# Tuning a Minibinder for a Cloacimonadota Protein

Our target is a pyridoxamine 5'-phosphate oxidase N-terminal domain-containing protein from unclassified Candidatus Cloacimonadota.

Here is its sequence, which may cover just one domain: MILCKKAKRGTPMKETILALLRKIQPVTLATCERDQPRLRPMTLIVKDQRFYFATGSTDSKSTQLATNPRAEFCLNITTEANSGYLRGSGEMKRVTDQSIRKEIADWAEFIYQFWADSTDPDYCLYELELRQTRYIAPGEMKETISEW

And here is our starting minibinder, 93 residues long: SRRLEAIRRYHQELIDDVRANGIDPEALEELRDNTLFAVLSAANDPLLEPEVREIAGEKFEKLPGLFRALRDSTDNEAAAELIRRIFQTAFGN

Co-folded model of the target and the binder:
Amino acid sequence: MILCKKAKRGTPMKETILALLRKIQPVTLATCERDQPRLRPMTLIVKDQRFYFATGSTDSKSTQLATNPRAEFCLNITTEANSGYLRGSGEMKRVTDQSIRKEIADWAEFIYQFWADSTDPDYCLYELELRQTRYIAPGEMKETISEW
Amino acid sequence: SRRLEAIRRYHQELIDDVRANGIDPEALEELRDNTLFAVLSAANDPLLEPEVREIAGEKFEKLPGLFRALRDSTDNEAAAELIRRIFQTAFGN
């Protein structure tokens, strides 16, 4: 009997979704202000299959996430002929580990233009713990739902 | 274009308001988010020429520094001038 677990491969759809993503890309991010949905543009940062957002500690979105961590982003996907989208939902977790804050700032260098170093207390890093994606490939009408 | 004229008009109105009243933190957040979105969207737009995408990427690298200076400004005229520079950097040429 084999007692050793091998690392599971991602599903083909998850691999397809991850292949769509760049280091940084523009998305629309939804948050909750109590029971009021709020939307704004954000830069989605992706490293090693993990999803991050950087924000100022006093931004309205940071206040909202501190009281309700539920969030969803929408990435528009455009080709010459068609459009689609990727939506990703889950919970935002504040990243307090300084080595990770530095790692992500080094990765997404625009962060250093906002905050001179990764120890700045105004630099808030959130990781989206992705729960579900909803994907429409450009030109398709049917949404593919994936659990993460 | 019609869109560029609307963007120019918005920035001029904001400059005039900031000169008179200073910048509202919520207005700063909105200006920053919308400007970076427009520029990063252009940098990632497959319908644009590669050279145009590269220029948009260079703009995206420059804009955060201007927004940082705007956030830290304490003088209405300096803030108004920074908004003018932001418009020119993001949408100029």
């Amino acid at each position: 009997m084999i007692l050793c677990k091998k690392a599971k491969r991602g599903t083909p759809m998850k691999e397809t979704i991850l292949a769509l993503l760049r280091k940084i890309q523009p998305v629309t991010l939804a948050t909750c202000e109590r029971d009021q949905p709020r939307l704004r543009p954000m830069t989605l940062i992706v490293k090693d299959q993990r999803f991050y957002f950087a924000t100022g500690s006093t931004d309205s979105k940071s206040t909202q996430l501190a009281t309700n961590p539920r969030a969803e982003f929408c990435l528009n996907i455009t080709t010459e002929a068609n459009s689609g989208y990727l939506r990703g939902s889950g919970e935002m977790k504040r990243v307090t580990d300084q080595s990770i804050r530095k790692e992500i700032a080094d990765w997404a260098e625009f962060i250093y233009q906002f905050w001179a170093d990764s120890t700045d207390p105004d630099y808030c890093l959130y990781e989206l713990e992705l729960r579900q994606t909803r994907y429409i490939a450009p030109g398709e009408m049917k949404e593919t739902i994936s659990e993460w | 274009s019609r869109r560029l004229e609307a963007i120019r008009r918005y920035h001029q109105e904001l400059i005039d308001d900031v000169r008179a009243n200073g910048i509202d933190p919520e207005a700063l957040e909105e200006l920053r988010d919308n400007t970076l979105f427009a520029v990063l969207s252009a940098a990632n737009d497959p319908l644009l020429e590669p050279e145009v995408r590269e220029i948009a990427g260079e703009k995206f690298e420059k804009l955060p520094g201007l927004f940082r200076a705007l956030r830290d400004s304490t003088d209405n005229e300096a803030a108004a001038e920074l908004i003018r520079r932001i418009f020119q950097t993001a949408f100029g040429n």

Every structure here is computed, and every verdict rests on predicted interface scores, with no affinity measured.

## Round 1: E61Q

We begin with E61Q in the binder's third helix, and predicted binding is essentially unchanged. Glu61 only grazes the target's Gln113, and glutamine does the same. We have removed a negative charge while keeping the side chain's length, and that charge seems to have had little to do here. The starting design remains the incumbent.

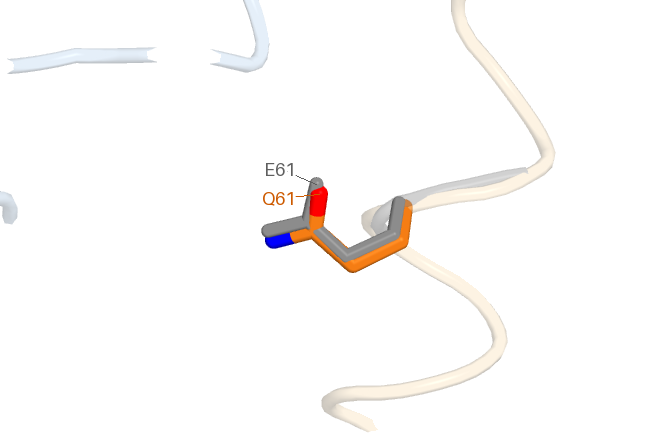
E61Q, with the old side chain in gray and the new one in orange; target residues are blue in these close-ups, though none is near enough to appear here. These views use one predicted model apiece and draw its polar contacts as dashes; the discussion ignores those that don't recur across predictions.

## Round 2: D33N

D33N, in the second helix, is predicted to bind far more weakly. In the incumbent, Asp33 forms a salt bridge with the target's Lys61. Asparagine has almost the same shape but no charge, and with it the binder can no longer be placed reliably on the target. We have no new contacts to inspect, but so small a change in shape suggests that the charge matters. We keep Asp33.

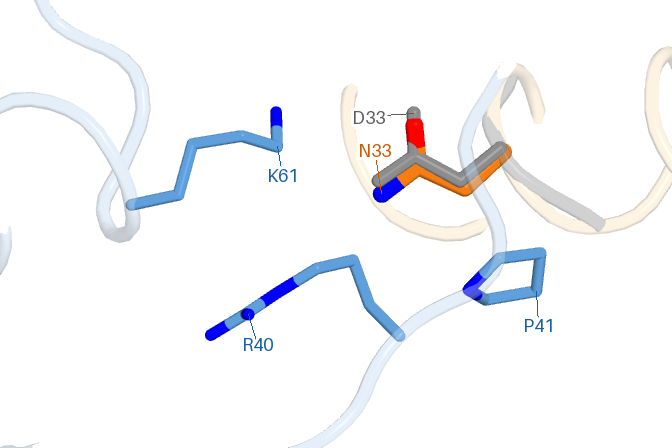
D33N, shown with the target's Arg40, Pro41 and Lys61.

## Round 3: F60Y

Next comes F60Y in the third helix, which is inferior by the score. The binder's Phe60 rests against the target's Ile24 and Phe110, both hydrophobic. Tyrosine keeps the ring and adds a hydroxyl, and the modelled arrangement becomes uncertain. Perhaps that hydroxyl lacks room, or a hydrogen-bonding partner, in such greasy surroundings. Phenylalanine stays.

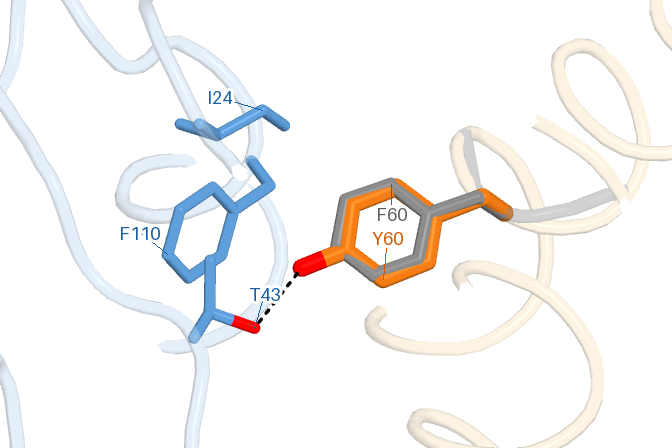
F60Y alongside Ile24, Thr43 and Phe110 of the target.

## Round 4: N44H

Back on the second helix, N44H is expected to enhance affinity. Asn44 hydrogen-bonds to the target's Arg22 and leans on its Pro26. Histidine gives up the bond to Arg22 and makes one to the backbone of the target's Ile24, while lying against both Gln25 and Pro26.

Why might that be a good trade? A backbone group in a strand is usually a steadier partner than a flexible arginine side chain, and histidine's flat ring can offer a hydrogen bond and a packing surface at once. The His44 design becomes the incumbent.

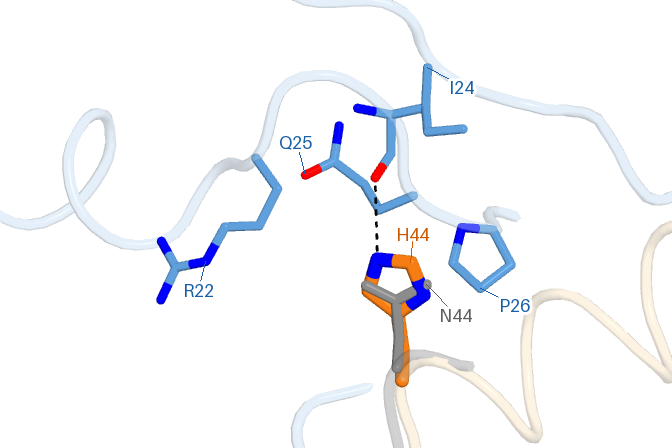
N44H with the target's Arg22, Ile24, Gln25 and Pro26.

## Round 5: E61D

With E61D, the design is about level with the incumbent by the score. This time we keep the charge and shorten the side chain, and aspartate brushes the target's Gln113 as lightly as glutamate does. Taken with the glutamine result, this suggests that neither charge nor exact length matters much at this position in the present design. We stay with Glu61.

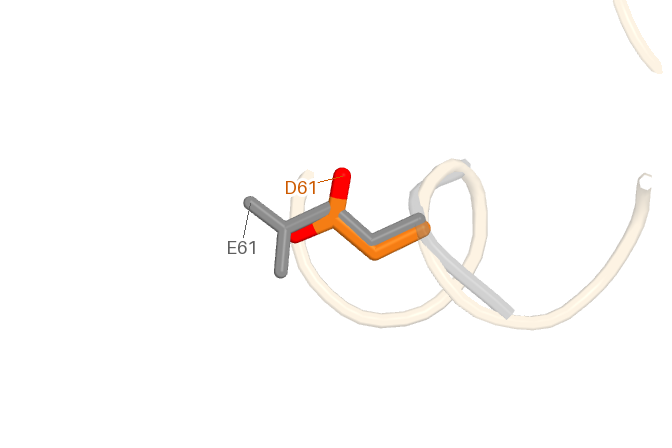
E61D, with no target residue close enough to be drawn.

## Round 6: S41M

S41M, in the second helix, is expected to reduce affinity sharply. The binder's Ser41 makes only glancing contact with the target's Pro26, whereas methionine settles against it. Notice that the added contact looks attractive, so the contacts alone do not explain the result. One possibility is crowding, since the binder's Phe37, Leu40 and His44 already gather around that proline. We keep the serine.

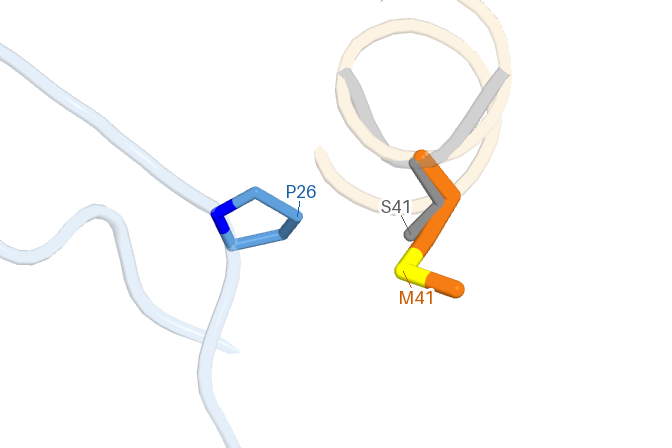
S41M next to the target's Pro26.

## Round 7: D33Y

For D33Y, the prediction is much weaker binding. A large, neutral aromatic side chain replaces the aspartate that pairs with the target's Lys61, and no dependable binding geometry emerges. Bulk could contribute, but asparagine suffered without any added bulk, so the missing charge is the simpler explanation for both. Asp33 remains.

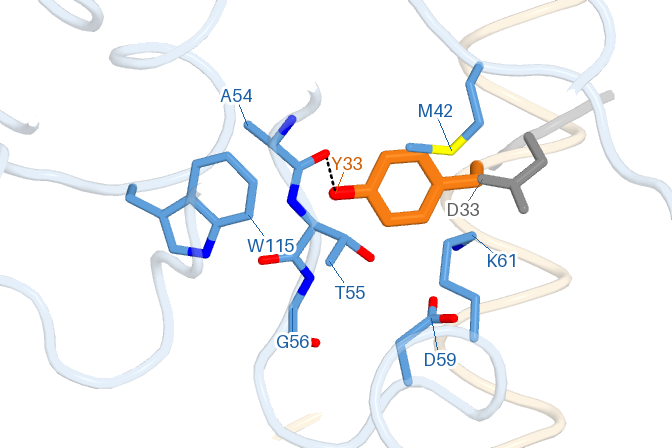
D33Y among target residues including Met42, Asp59, Lys61 and Trp115.

## Round 8: E29R

E29R reverses a charge in the second helix and is far inferior by the score. Glu29 is a busy residue: it lies against the target's Asp59 and Ser60, hydrogen-bonds to both the side chain and backbone of Ser60, and forms a salt bridge with the target's Lys61.

Glutamate also sits near the like charge of Asp59, so you might expect arginine to help. Yet the variant cannot be positioned with any certainty. Arginine's side chain donates hydrogen bonds where glutamate's accepts them, and it would bring positive charge toward Lys61, so it probably suits this site poorly. Glu29 stays.

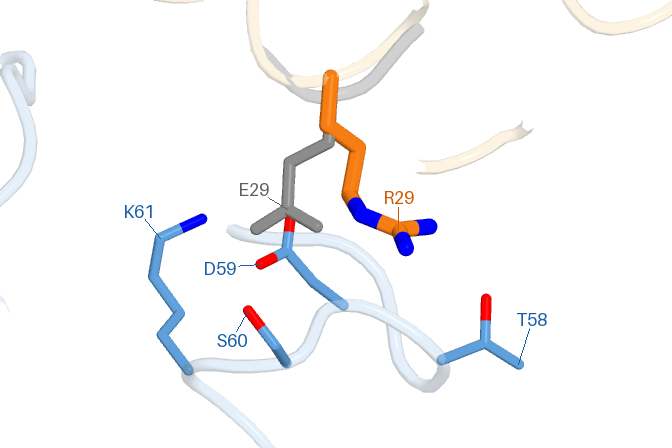
E29R beside the target's Thr58, Asp59, Ser60 and Lys61.

## Round 9: E29Q

E29Q leaves expected affinity about where it was. Glutamine still touches the target's Asp59 and keeps the hydrogen bonds to the side chain and backbone of Ser60. The salt bridge to the target's Lys61 goes, but so does the like-charge encounter with Asp59, and those effects may roughly cancel. We can infer that hydrogen bonding matters more here than negative charge.

There is a complication, though. The binder's Asp33 also loses its salt bridge in this model, at no apparent net cost, so that bridge may not be the whole reason aspartate is favored. The incumbent keeps Glu29.

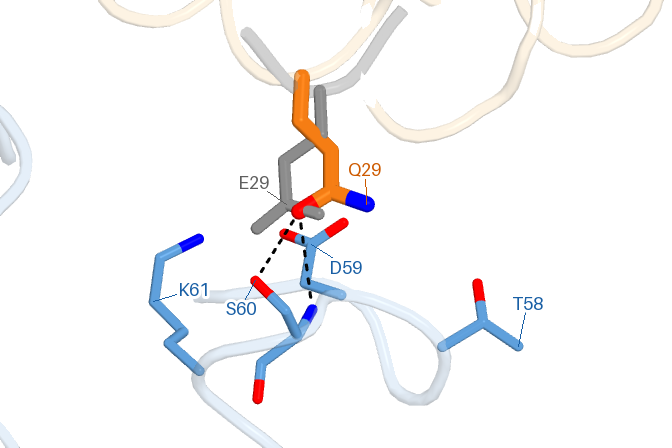
E29Q with Thr58, Asp59, Ser60 and Lys61 of the target.

## Round 10: P64N

In the third helix, P64N is predicted to bind much more tightly. Pro64 contacts the target's Gln113 and Phe114, while asparagine contacts Phe110 and Gln113. The changes also spread beyond this position. The binder's Phe67 now meets the target's Phe114, the binder's Glu61 comes to rest on Phe110, and over on the second helix Glu29 gains a hydrogen bond to the backbone of the target's Lys61. Meanwhile, the binder's Leu36 loses touch with Phe114.

Proline lacks the backbone NH that a helix uses for hydrogen bonding, and it often introduces a bend. Replacing it may let the binder settle more snugly, although we cannot separate the benefit of losing proline from that of gaining asparagine. This design, carrying His44 and Asn64, is our new incumbent.

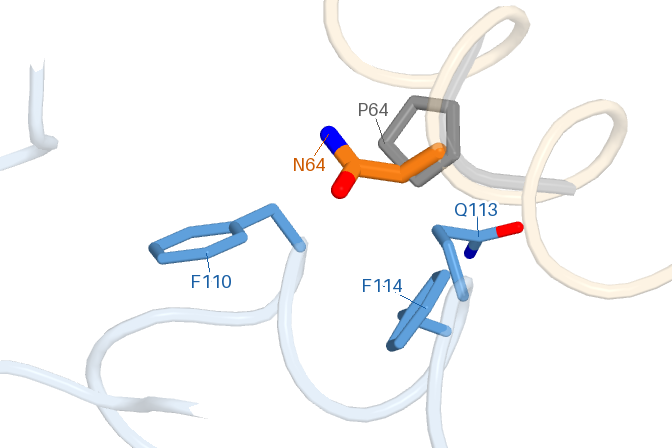
P64N with the target's Phe110, Gln113 and Phe114.

## Round 11: F37W

F37W, in the second helix, brings a steep fall in predicted affinity. The binder's Phe37 lies against the target's Pro26 and Pro41, and proline rings make good partners for an aromatic face. Tryptophan is aromatic too, but it leaves us without a trustworthy model of the complex. Its larger double ring may simply not fit the space. We keep Phe37.

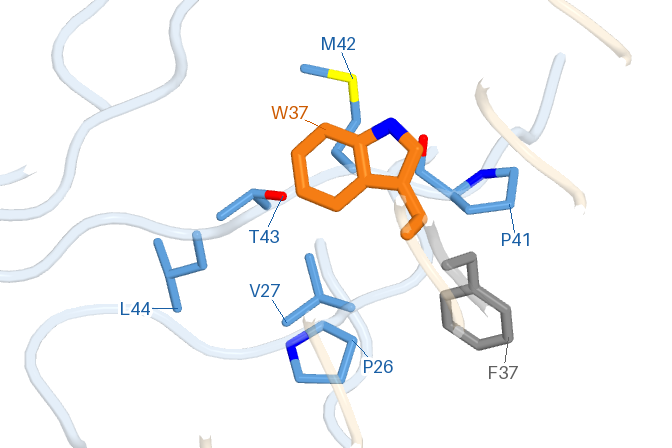
F37W laid onto the incumbent's pose, with target residues including Pro26, Val27, Pro41 and Thr43.

## Round 12: R68H

R68H, in the third helix, is markedly inferior by the score. Arg68 lies along the target's Phe114 and Ala116, a reminder that arginine can provide packing surface as well as charge. With histidine, the binder's placement is in doubt. That side chain is shorter, stiffer and mostly neutral, and it plausibly cannot cover the same stretch of target. Arg68 is retained.

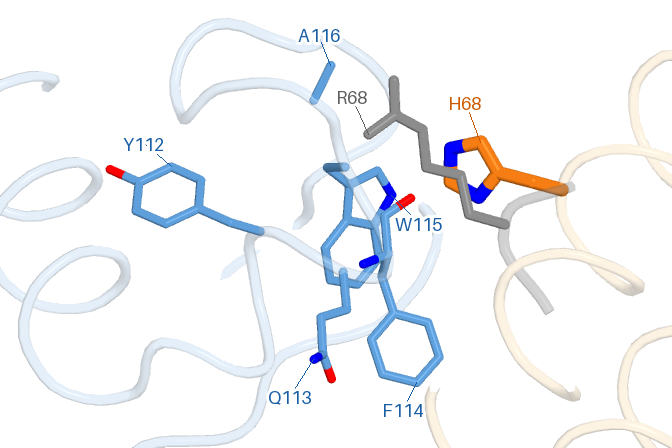
R68H alongside the target's Tyr112, Gln113, Phe114, Trp115 and Ala116.

## Round 13: D33Q

D33Q is predicted to bind far more weakly than the incumbent. Glutamine is polar and reaches farther than aspartate, but it cannot form a salt bridge with the target's Lys61, and the model finds no convincing arrangement. Asparagine, tyrosine and glutamine differ widely in size, and all lack a negative charge. That points to charge as the requirement, even if the exact bridge geometry can vary. We hold on to Asp33.

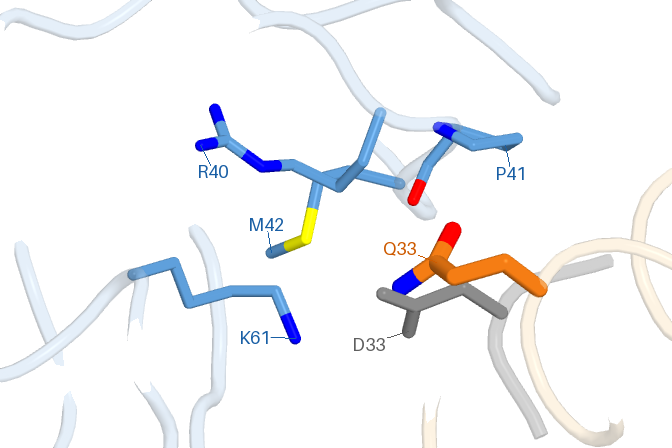
D33Q laid onto the incumbent's pose, near the target's Arg40, Pro41, Met42 and Lys61.

## Round 14: F67R

We expect a large reduction in affinity from F67R, in the third helix. Since P64N, the binder's Phe67 has rested against the target's Phe114. With arginine there, the complex is too uncertain for us to read new contacts. Arginine is acceptable beside that same ring at binder position 68, but here it probably puts a charge where hydrophobic packing is needed, perhaps within the binder as well. Phe67 stays.

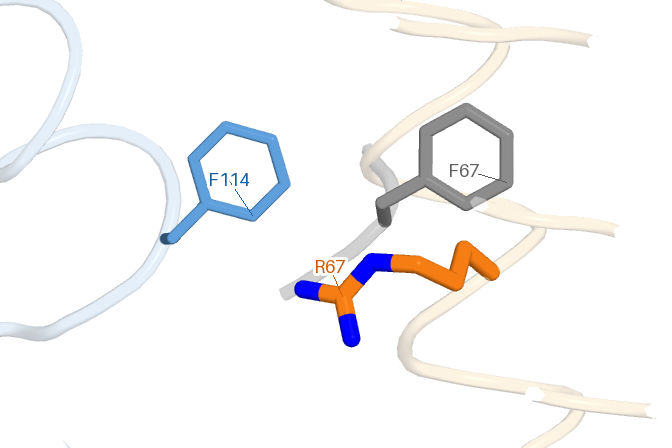
F67R next to the target's Phe114.

## Round 15: E29L

E29L is far inferior to the incumbent by the score. Glu29 now hydrogen-bonds to the target's Ser60 side chain and to the backbone of both Ser60 and Lys61, besides making its salt bridge. Leucine's side chain can do none of this, and the binder finds no well-defined position. Because neutral glutamine was tolerated while arginine and leucine were not, the likely need is a hydrogen-bond acceptor with the right reach. We keep Glu29.

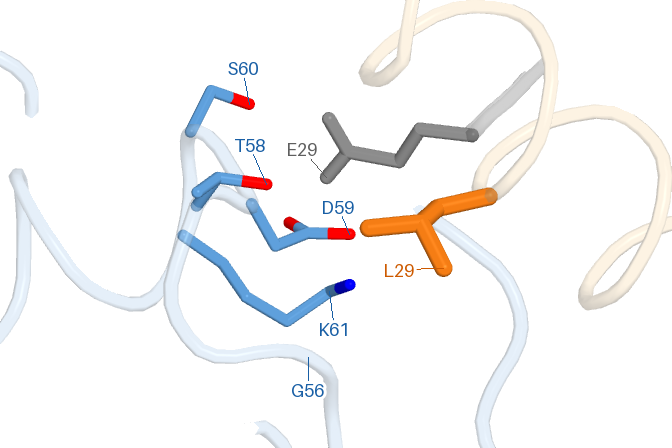
E29L with the target's Gly56, Thr58, Asp59, Ser60 and Lys61.

## The design with N44H and P64N

Our best design carries N44H and P64N. It is predicted to bind much more tightly than the starting minibinder, and its interface is modelled with confidence.

Here is its sequence: SRRLEAIRRYHQELIDDVRANGIDPEALEELRDNTLFAVLSAAHDPLLEPEVREIAGEKFEKLNGLFRALRDSTDNEAAAELIRRIFQTAFGN

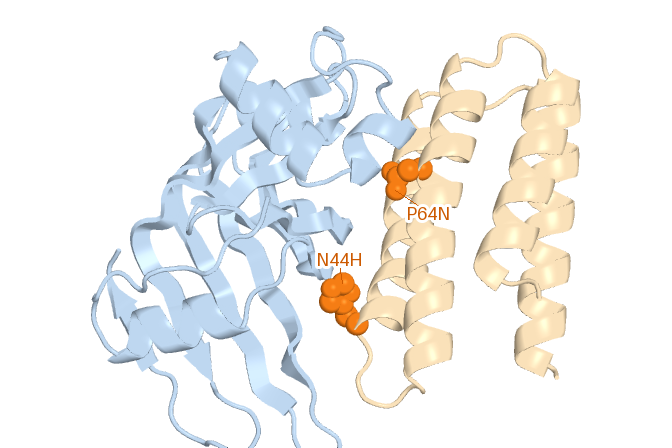
The whole final complex, with the target in pale blue, the binder in pale orange and the side chains at the N44H and P64N substitutions as orange spheres.

## What this target wants from a binder

Around the target's Asp59, Ser60 and Lys61, the predictions favor specific polar partners: glutamate or glutamine at binder position 29, and aspartate at 33. Avoid arginine or leucine at the former and neutral replacements at the latter.

Around the target's Pro26, they favor a carefully sized fit from the second helix. That means phenylalanine over tryptophan at binder position 37, serine over methionine at 41, and histidine at 44, where it can both pack and bond to the target's backbone. The binder's Leu40 also packs here, though we have not varied it.

Along the target's Phe110 and Phe114, they favor a third helix with phenylalanine at 60 and 67, asparagine in place of proline at 64, and arginine at 68. Avoid tyrosine at 60, arginine at 67 and histidine at 68. The binder's Arg32 and Arg71, both untested, also contact Phe114, and Arg71 forms a salt bridge with the target's Asp122. Binder position 61 tolerated conservative substitutions, but we tried those before it met Phe110.

Overall, the predictions favor matching each patch in both chemistry and size, and they warn against adding bulk merely to gain a contact.